Mutating a minibinder against a bacterial TonB-dependent receptor

The target was a bacterial TonB-dependent receptor, with the sequence: MSLRPIQLAVLCGGLAIGAVAGAPAHAETSIQISLKSRYLTLLDGGKVIGKYPIAIGAPESPTPAGSYAITKMDPAPTYHKKGKVIAPGPKNPVGVRYMAYVQIGTGEYAIHGTAWPSWVKLRSAVSLGCIRMLNNDVIQVFNRVNVGTPVVVTNN

The starting design was a minibinder of 63 residues: SEDDEDELALMALEYAGLSAESLKRRIDANKKRLKSATDPEERRLARQMIRILQALYDDKVSQ

Predicted structure:
């Protein structure tokens, strides 16, 4: 059974880009996102196996706190906006990997790479709500999670 | 430079769908960020964001 992607979702209003559902190989991994510290922590069996700086939603478009789970994964996202199509890669606004974890209304929230590492290195609150990661960091997370992996977003 | 202009255009594309009202609120927020930030790189990025948002706002209200 496959779900065809229509386009790579740009945060908070994009359509889901469907990838083939992954196997449940990493049932013990989980993602914790702190909106206060602006770090993403990757856990395996309760043990921290990675901690990465992130950019988060601007105050005008805040990243919603809550308990979620990865709903789809795209190892080579194509960016579509305003008739422009940008191939996968480091110059793509969503970078090299895309992992959606909730749909709220018409908005899809995701963890993805970036074309602008400076915002992520500064842990800036600048996005429309999605979590931006350095491209090397998002690859590390992508390789250790699956559809269904918990994503817990907190303000603390 | 040409790379800087291409980067700004791509950054602007991310925000191009926002309403004029939303753009104005974000311009104001980034002006406040600029006033309070002490890190020079944070200040530089806030100025860059204001430039992008202002250009989008001006374009949207001229229609």

Nothing here was measured, and every structure and outcome is a computed prediction.

The first step put arginine in place of Glu14, in helix 1 of the binder, and the result ranked far worse than the starting design. The glutamate had hydrogen-bonded to the target's Tyr79, rested against Tyr79 and Trp116, and made a backbone hydrogen bond with Lys81. The mutant could not be placed reliably on the target, so its contacts were unknown. A longer, positive side chain was probably a poor match for a site beside a lysine. The starting design remained the running best.

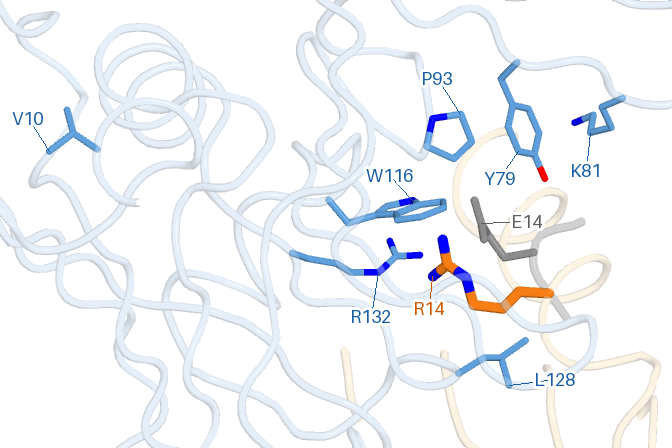
Arginine (orange) in place of Glu14 (gray), with target residues in blue, including Tyr79, Lys81, Trp116 and Arg132. Only one of the repeated predictions is pictured each time, with dashes for its possible hydrogen bonds; the text goes by what most predictions agree on, which may be fewer bonds.

The second step combined phenylalanine in place of Leu13 with isoleucine in place of Glu14, and was predicted to weaken binding. In helix 1, Leu13 had lain against the target's Lys81, Lys82 and Lys84, whose side chains offer hydrocarbon surface below their charged tips. Again no dependable model of the complex emerged. An isoleucine side chain cannot hydrogen-bond to Tyr79 as the glutamate had, which may have mattered, but the effects of the two mutations could not be separated. Neither was kept.

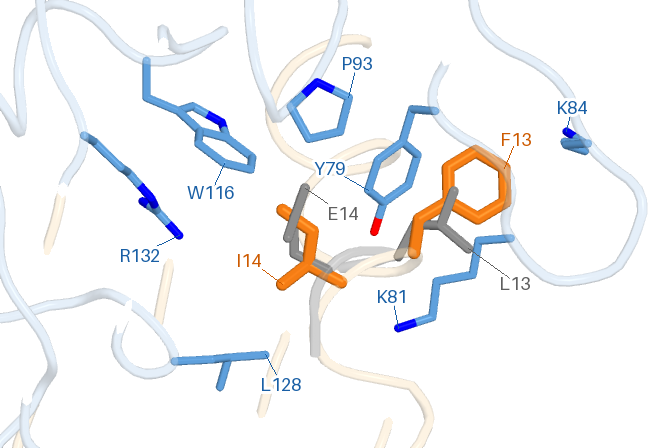
Phenylalanine in place of Leu13 and isoleucine in place of Glu14, with target residues including Tyr79, Lys81, Lys84 and Trp116.

With phenylalanine in place of Leu45, in helix 3, the design was less likely to bind, by the model. The leucine had sat against Ser118 and Trp119 in a helical part of the target. The mutant's position on the target was uncertain, so there were no new contacts to compare, though a rigid ring may have been too bulky for the space. Leucine was retained.

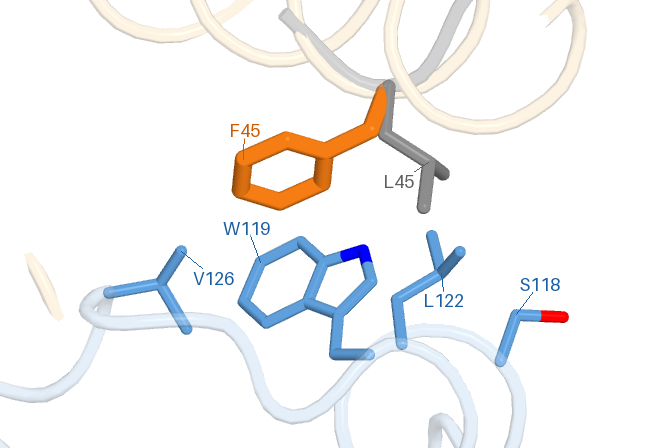
Phenylalanine in place of Leu45, with the target's Ser118, Trp119, Leu122 and Val126.

The fourth step, phenylalanine in place of Tyr15 in helix 1, ranked far better. The tyrosine had touched the target's Leu128 and formed hydrogen bonds to Arg132 and the backbone of Val126. Phenylalanine, lacking the hydroxyl, gave up both bonds but kept Leu128 and gained Trp119. A buried hydroxyl has to repay the cost of leaving water, and this largely nonpolar patch may simply have suited a plain ring better.

Contacts shifted elsewhere too. The binder's Glu7 gained a backbone hydrogen bond with the target's Trp116, and its Glu14 came against Leu128. Binder residues Leu10, Leu45 and Met49 lost their packing against Ile86, Ser118 and Trp119, respectively. The design with Phe15 became the running best.

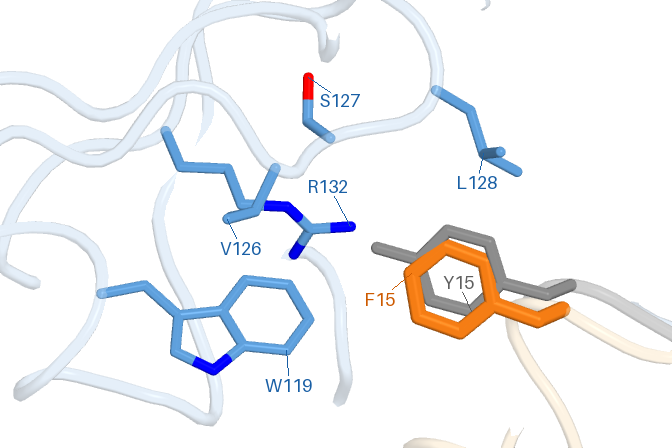
Phenylalanine in place of Tyr15, with the target's Trp119, Val126, Ser127, Leu128 and Arg132.

Next came aspartate in place of Glu7 together with histidine in place of Asn30, a pair predicted to weaken binding greatly. Glu7, in helix 1, had both packed against the target's Trp116 and shared a backbone hydrogen bond with it, whereas the shorter aspartate only grazed it. In helix 2, Asn30 had made no lasting contact, and the histidine just brushed the target's Val126. The binder's Met49 regained its contact with Trp119. The looser hold on Trp116 seemed the likelier cause, although this step alone could not show that. Both mutations were dropped.

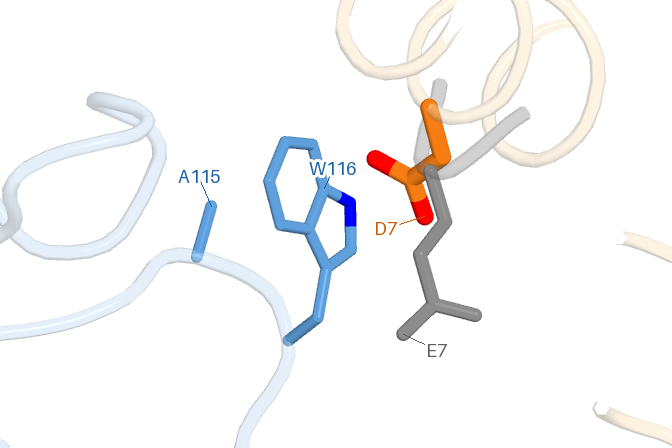
Aspartate in place of Glu7, with the target's Ala115 and Trp116.

Phenylalanine in place of Met49, in helix 3, was predicted to strengthen binding. In the running best the methionine had scarcely reached the target's Trp119 and Val126, while the new ring settled against both. A broad, less flexible side chain probably covered this hydrophobic surface more completely, joining the binder's Phe15 around the same tryptophan. Phe49 was carried forward with Phe15.

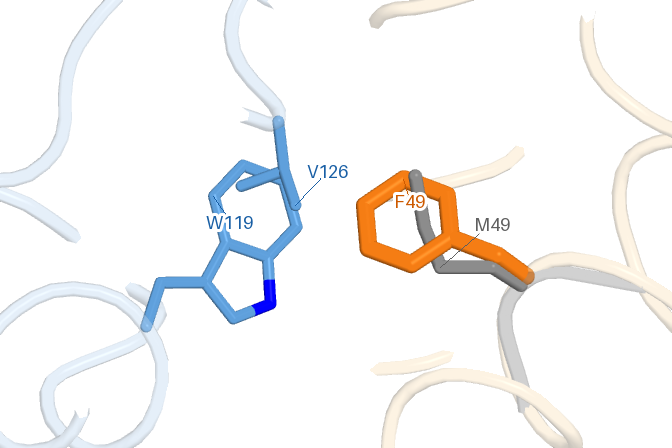
Phenylalanine in place of Met49, with the target's Trp119 and Val126.

The seventh step put aspartate in place of Glu14, and the design ranked far worse. Aspartate preserved the hydrogen bond to the target's Tyr79, the backbone hydrogen bond with Lys81, the contact with Trp116 and a salt bridge that Glu14 by now made with Arg132. Only the packing against Leu128 disappeared, a small change for so large an effect. With one methylene fewer, the side chain may have reached its polar partners only under strain. Charge alone was evidently not enough, and glutamate stayed.

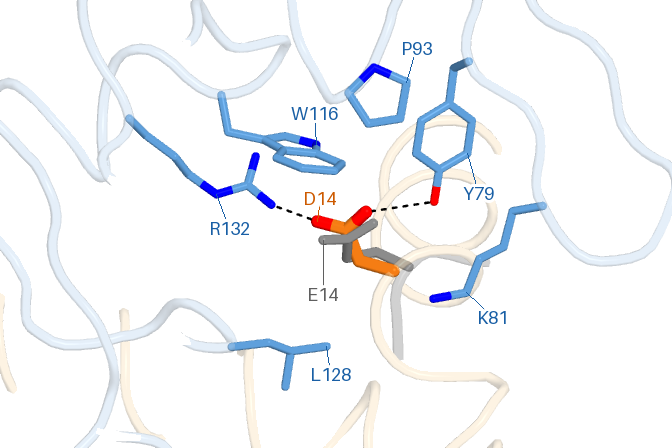
Aspartate in place of Glu14, with target residues including Tyr79, Lys81, Trp116, Leu128 and Arg132.

Leucine in place of Ala16, made together with glutamate in place of Asp39, left the design much less likely to bind, by the model. Residue 16, in helix 1, lay against the target's Lys82 both before and after. Residue 39, in a loop, lost a faint contact with the target's Leu122. Elsewhere, the binder's Leu10 came away from Lys91 and its Glu14 from Leu128. The larger leucine may have shifted helix 1, but neither mutation was tested alone, and both were discarded.

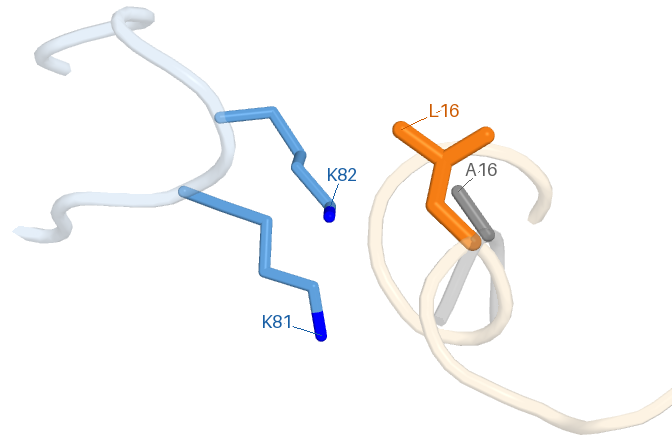
Leucine in place of Ala16, with the target's Lys81 and Lys82.

The ninth step paired tyrosine in place of Ala29 with aspartate in place of Glu41, and it ranked better. From helix 2, the alanine had only skimmed the target's Glu60. Tyrosine reached far enough to lie against Pro59 and hydrogen-bond to the backbone of Ala125. Residue 41, in helix 3, touched the target's Leu122 in either form, and the binder's Leu10 lost its contact with Lys91. Aromatic rings pack well against proline, so the tyrosine offered a plausible explanation, but the gain could be assigned only to the pair. Both mutations joined the running best.

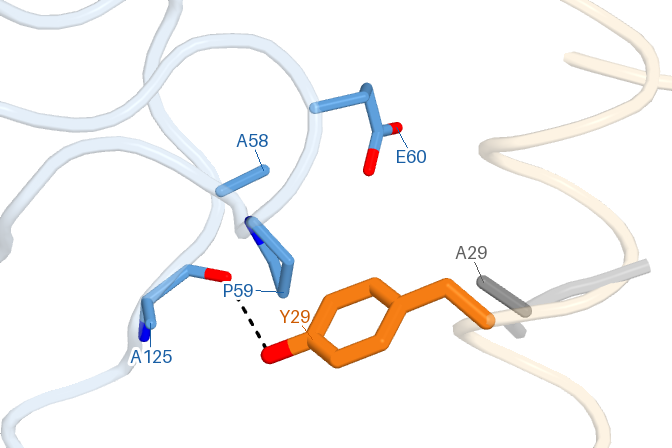
Tyrosine in place of Ala29, with the target's Ala58, Pro59, Glu60 and Ala125.

Asparagine in place of Met11, in helix 1, was predicted to weaken binding severely. The methionine had lain against both Trp116 and Trp119 of the target, and the mutant had no well-defined bound position. A long, flexible thioether fits well against aromatic rings, whereas a short, polar amide would probably leave them poorly covered. The mutation was not kept.

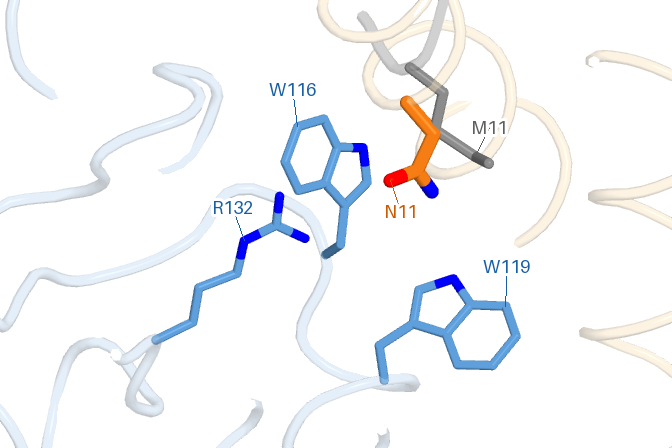
Asparagine in place of Met11, with the target's Trp116, Trp119 and Arg132.

With glutamate in place of Arg33, in helix 2, the design ranked worse. The arginine had made only glancing contact with the target's Ser124 and Val126, and the glutamate made none that persisted. The binder's Tyr29, one helical turn away, also lost its hydrogen bond to the backbone of Ala125. Arginine may therefore have helped to position its neighbor, and it remained in the running best.

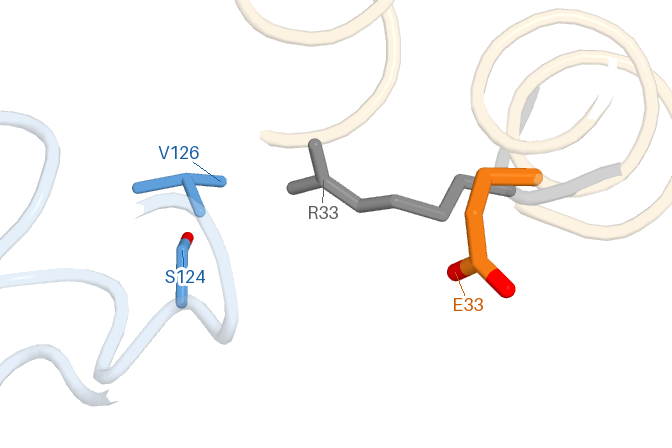
Glutamate in place of Arg33, with the target's Ser124 and Val126.

The twelfth step, proline in place of Ser19, left the ranking about the same. Neither residue held any regular contact with the target from this loop between helices 1 and 2. The binder's Leu13 gained packing against the target's Lys82, and its Ser22 a hydrogen bond to Glu60, perhaps because proline altered the loop. These additions brought no clear benefit, and serine was retained.

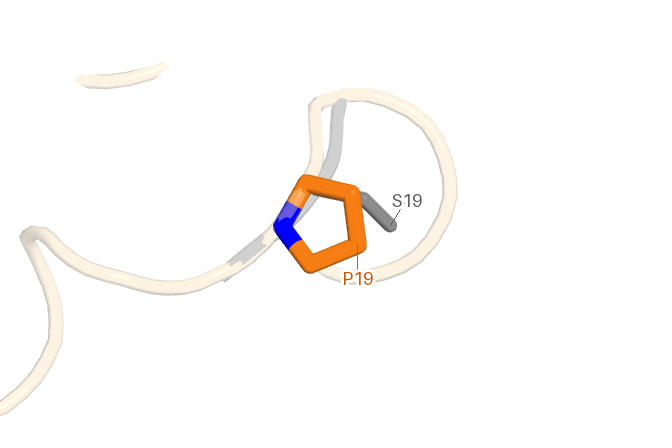
Proline in place of Ser19, with no target residue near enough to be drawn.

Alanine in place of Glu42, in helix 3, made little difference to predicted binding. Both side chains merely brushed the target's Leu122, which suggested that neither the charge nor the length of the glutamate contributed much at this edge of the interface. The running best was unchanged.

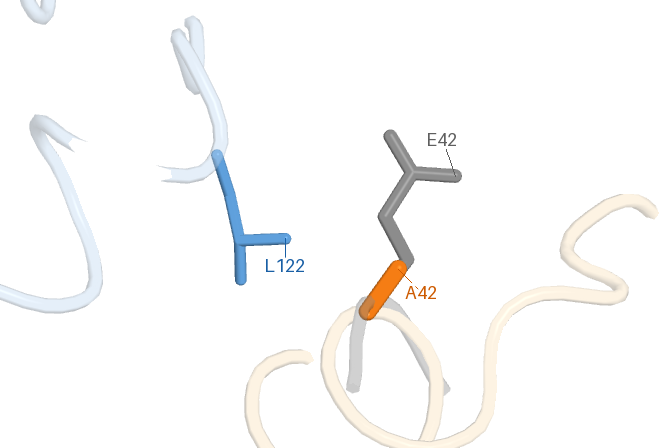
Alanine in place of Glu42, with the target's Leu122.

With glutamate in place of Asp59, also in helix 3, the design was about as likely to bind as before, by the model. Neither residue engaged the target, so lengthening the side chain while keeping its charge presumably had little to act on. The mutation was not carried forward.

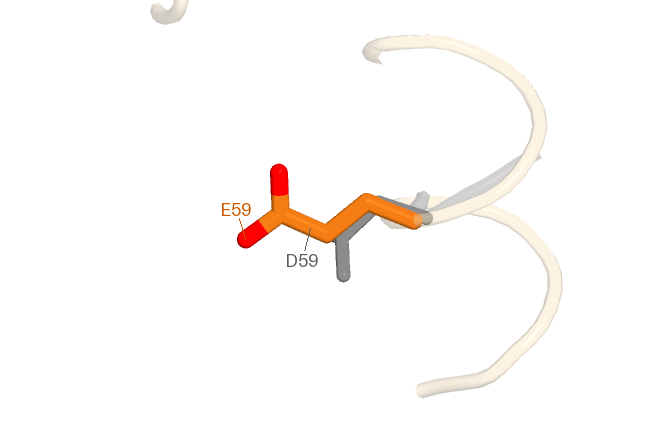
Glutamate in place of Asp59, with no target residue close enough to appear.

The fifteenth step put histidine in place of Asn30, this time alone, and it ranked about level with the running best. Histidine packed against the target's Val126 where asparagine had had no stable partner, but the added contact earned nothing and the mutation was not kept. This result pointed to aspartate at binder position 7 as the harmful mutation in the fifth step, with the reservation that the running best had changed in between.

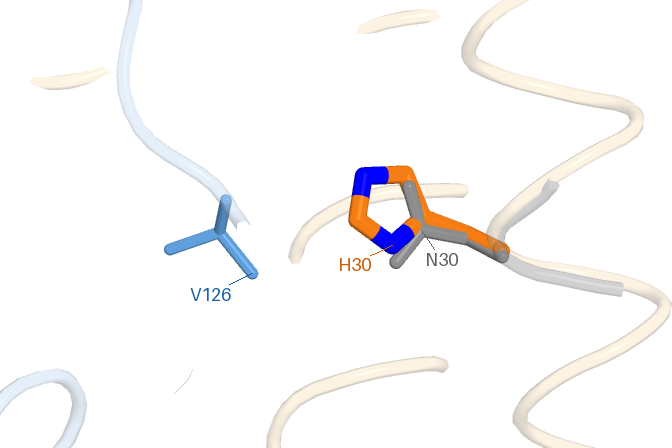
Histidine in place of Asn30, with the target's Val126.

Phenylalanine in place of Asp6, in helix 1, left predicted binding essentially unchanged. The aspartate had formed a salt bridge with the target's Lys91, and the ring instead leaned against the same residue. Lysine offers both a charge and a hydrocarbon stem, so one interaction may have been traded for another of similar worth. Aspartate stayed.

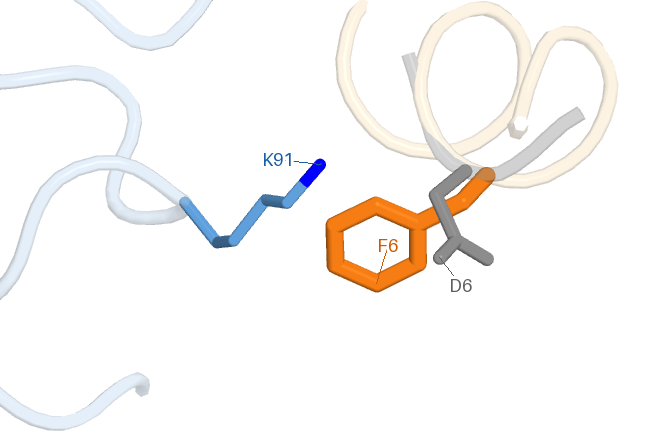
Phenylalanine in place of Asp6, with the target's Lys91 and the old binder overlaid on the new pose.

The seventeenth step combined asparagine in place of Met11 with histidine in place of Ala46, and the design ranked far worse. Ala46, in helix 3, had had no consistent contact with the target, while Met11 had spanned its Trp116 and Trp119. No trustworthy placement was found for the mutant. Asparagine alone had already caused a large drop, so the loss of methionine was probably explanation enough, and the histidine did not rescue it. Neither mutation was kept.

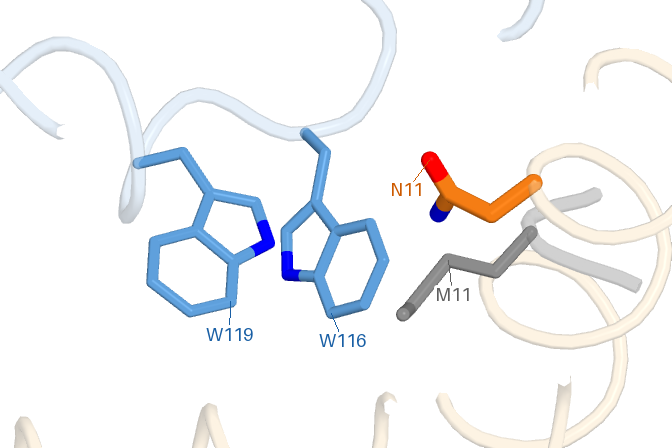
Asparagine in place of Met11, with the target's Trp116 and Trp119.

The best design overall was the one from the ninth step, which carried Phe15, Tyr29, Asp41 and Phe49. It ranked far better than the starting design, and its interface was predicted with confidence. Its sequence was: SEDDEDELALMALEFAGLSAESLKRRIDYNKKRLKSATDPDERRLARQFIRILQALYDDKVSQ

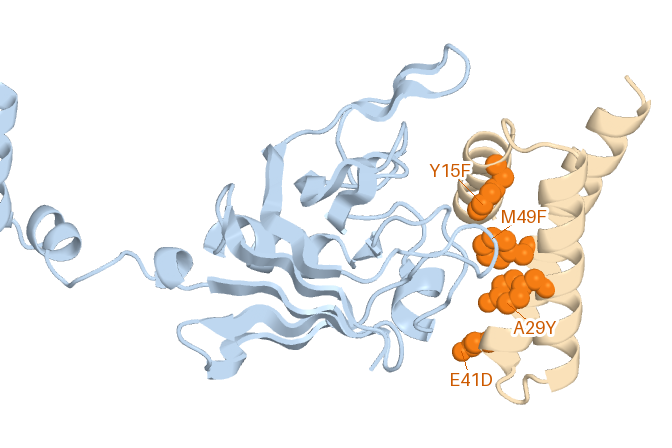
The final complex, with the target in pale blue, the binder in pale orange and the side chains that differ from the start as orange spheres.

The predictions favored a binder that covered the target's Trp116, Trp119, Val126 and Leu128 with well-fitted nonpolar side chains: methionine at binder position 11, phenylalanine at 15 and 49, and leucine at 45, supported by Leu10 and Leu18. Among polar residues they favored glutamate at 14, with the length and charge to meet the target's Tyr79 and Arg132 while touching Leu128, and probably glutamate at 7, against Trp116. In helix 2, the binder's Arg26, which was never varied, held the target's Glu60 and Ser61. Its Tyr29, favored together with Asp41, reached Pro59 and the backbone of Ala125, apparently with help from Arg33.

The predictions went against shortening Glu14 or reversing its charge, a short polar residue at 11, a hydroxyl on the ring at 15, phenylalanine at 45 and glutamate at 33. They also disfavored three pairs: Phe13 with Ile14, Asp7 with His30, and Leu16 with Glu39. Binder positions 6, 19, 30, 42 and 59 tolerated the single mutations tried without gaining from them. On this target, the fit of side chains around the two tryptophans appeared to matter more than extra contacts at the rim.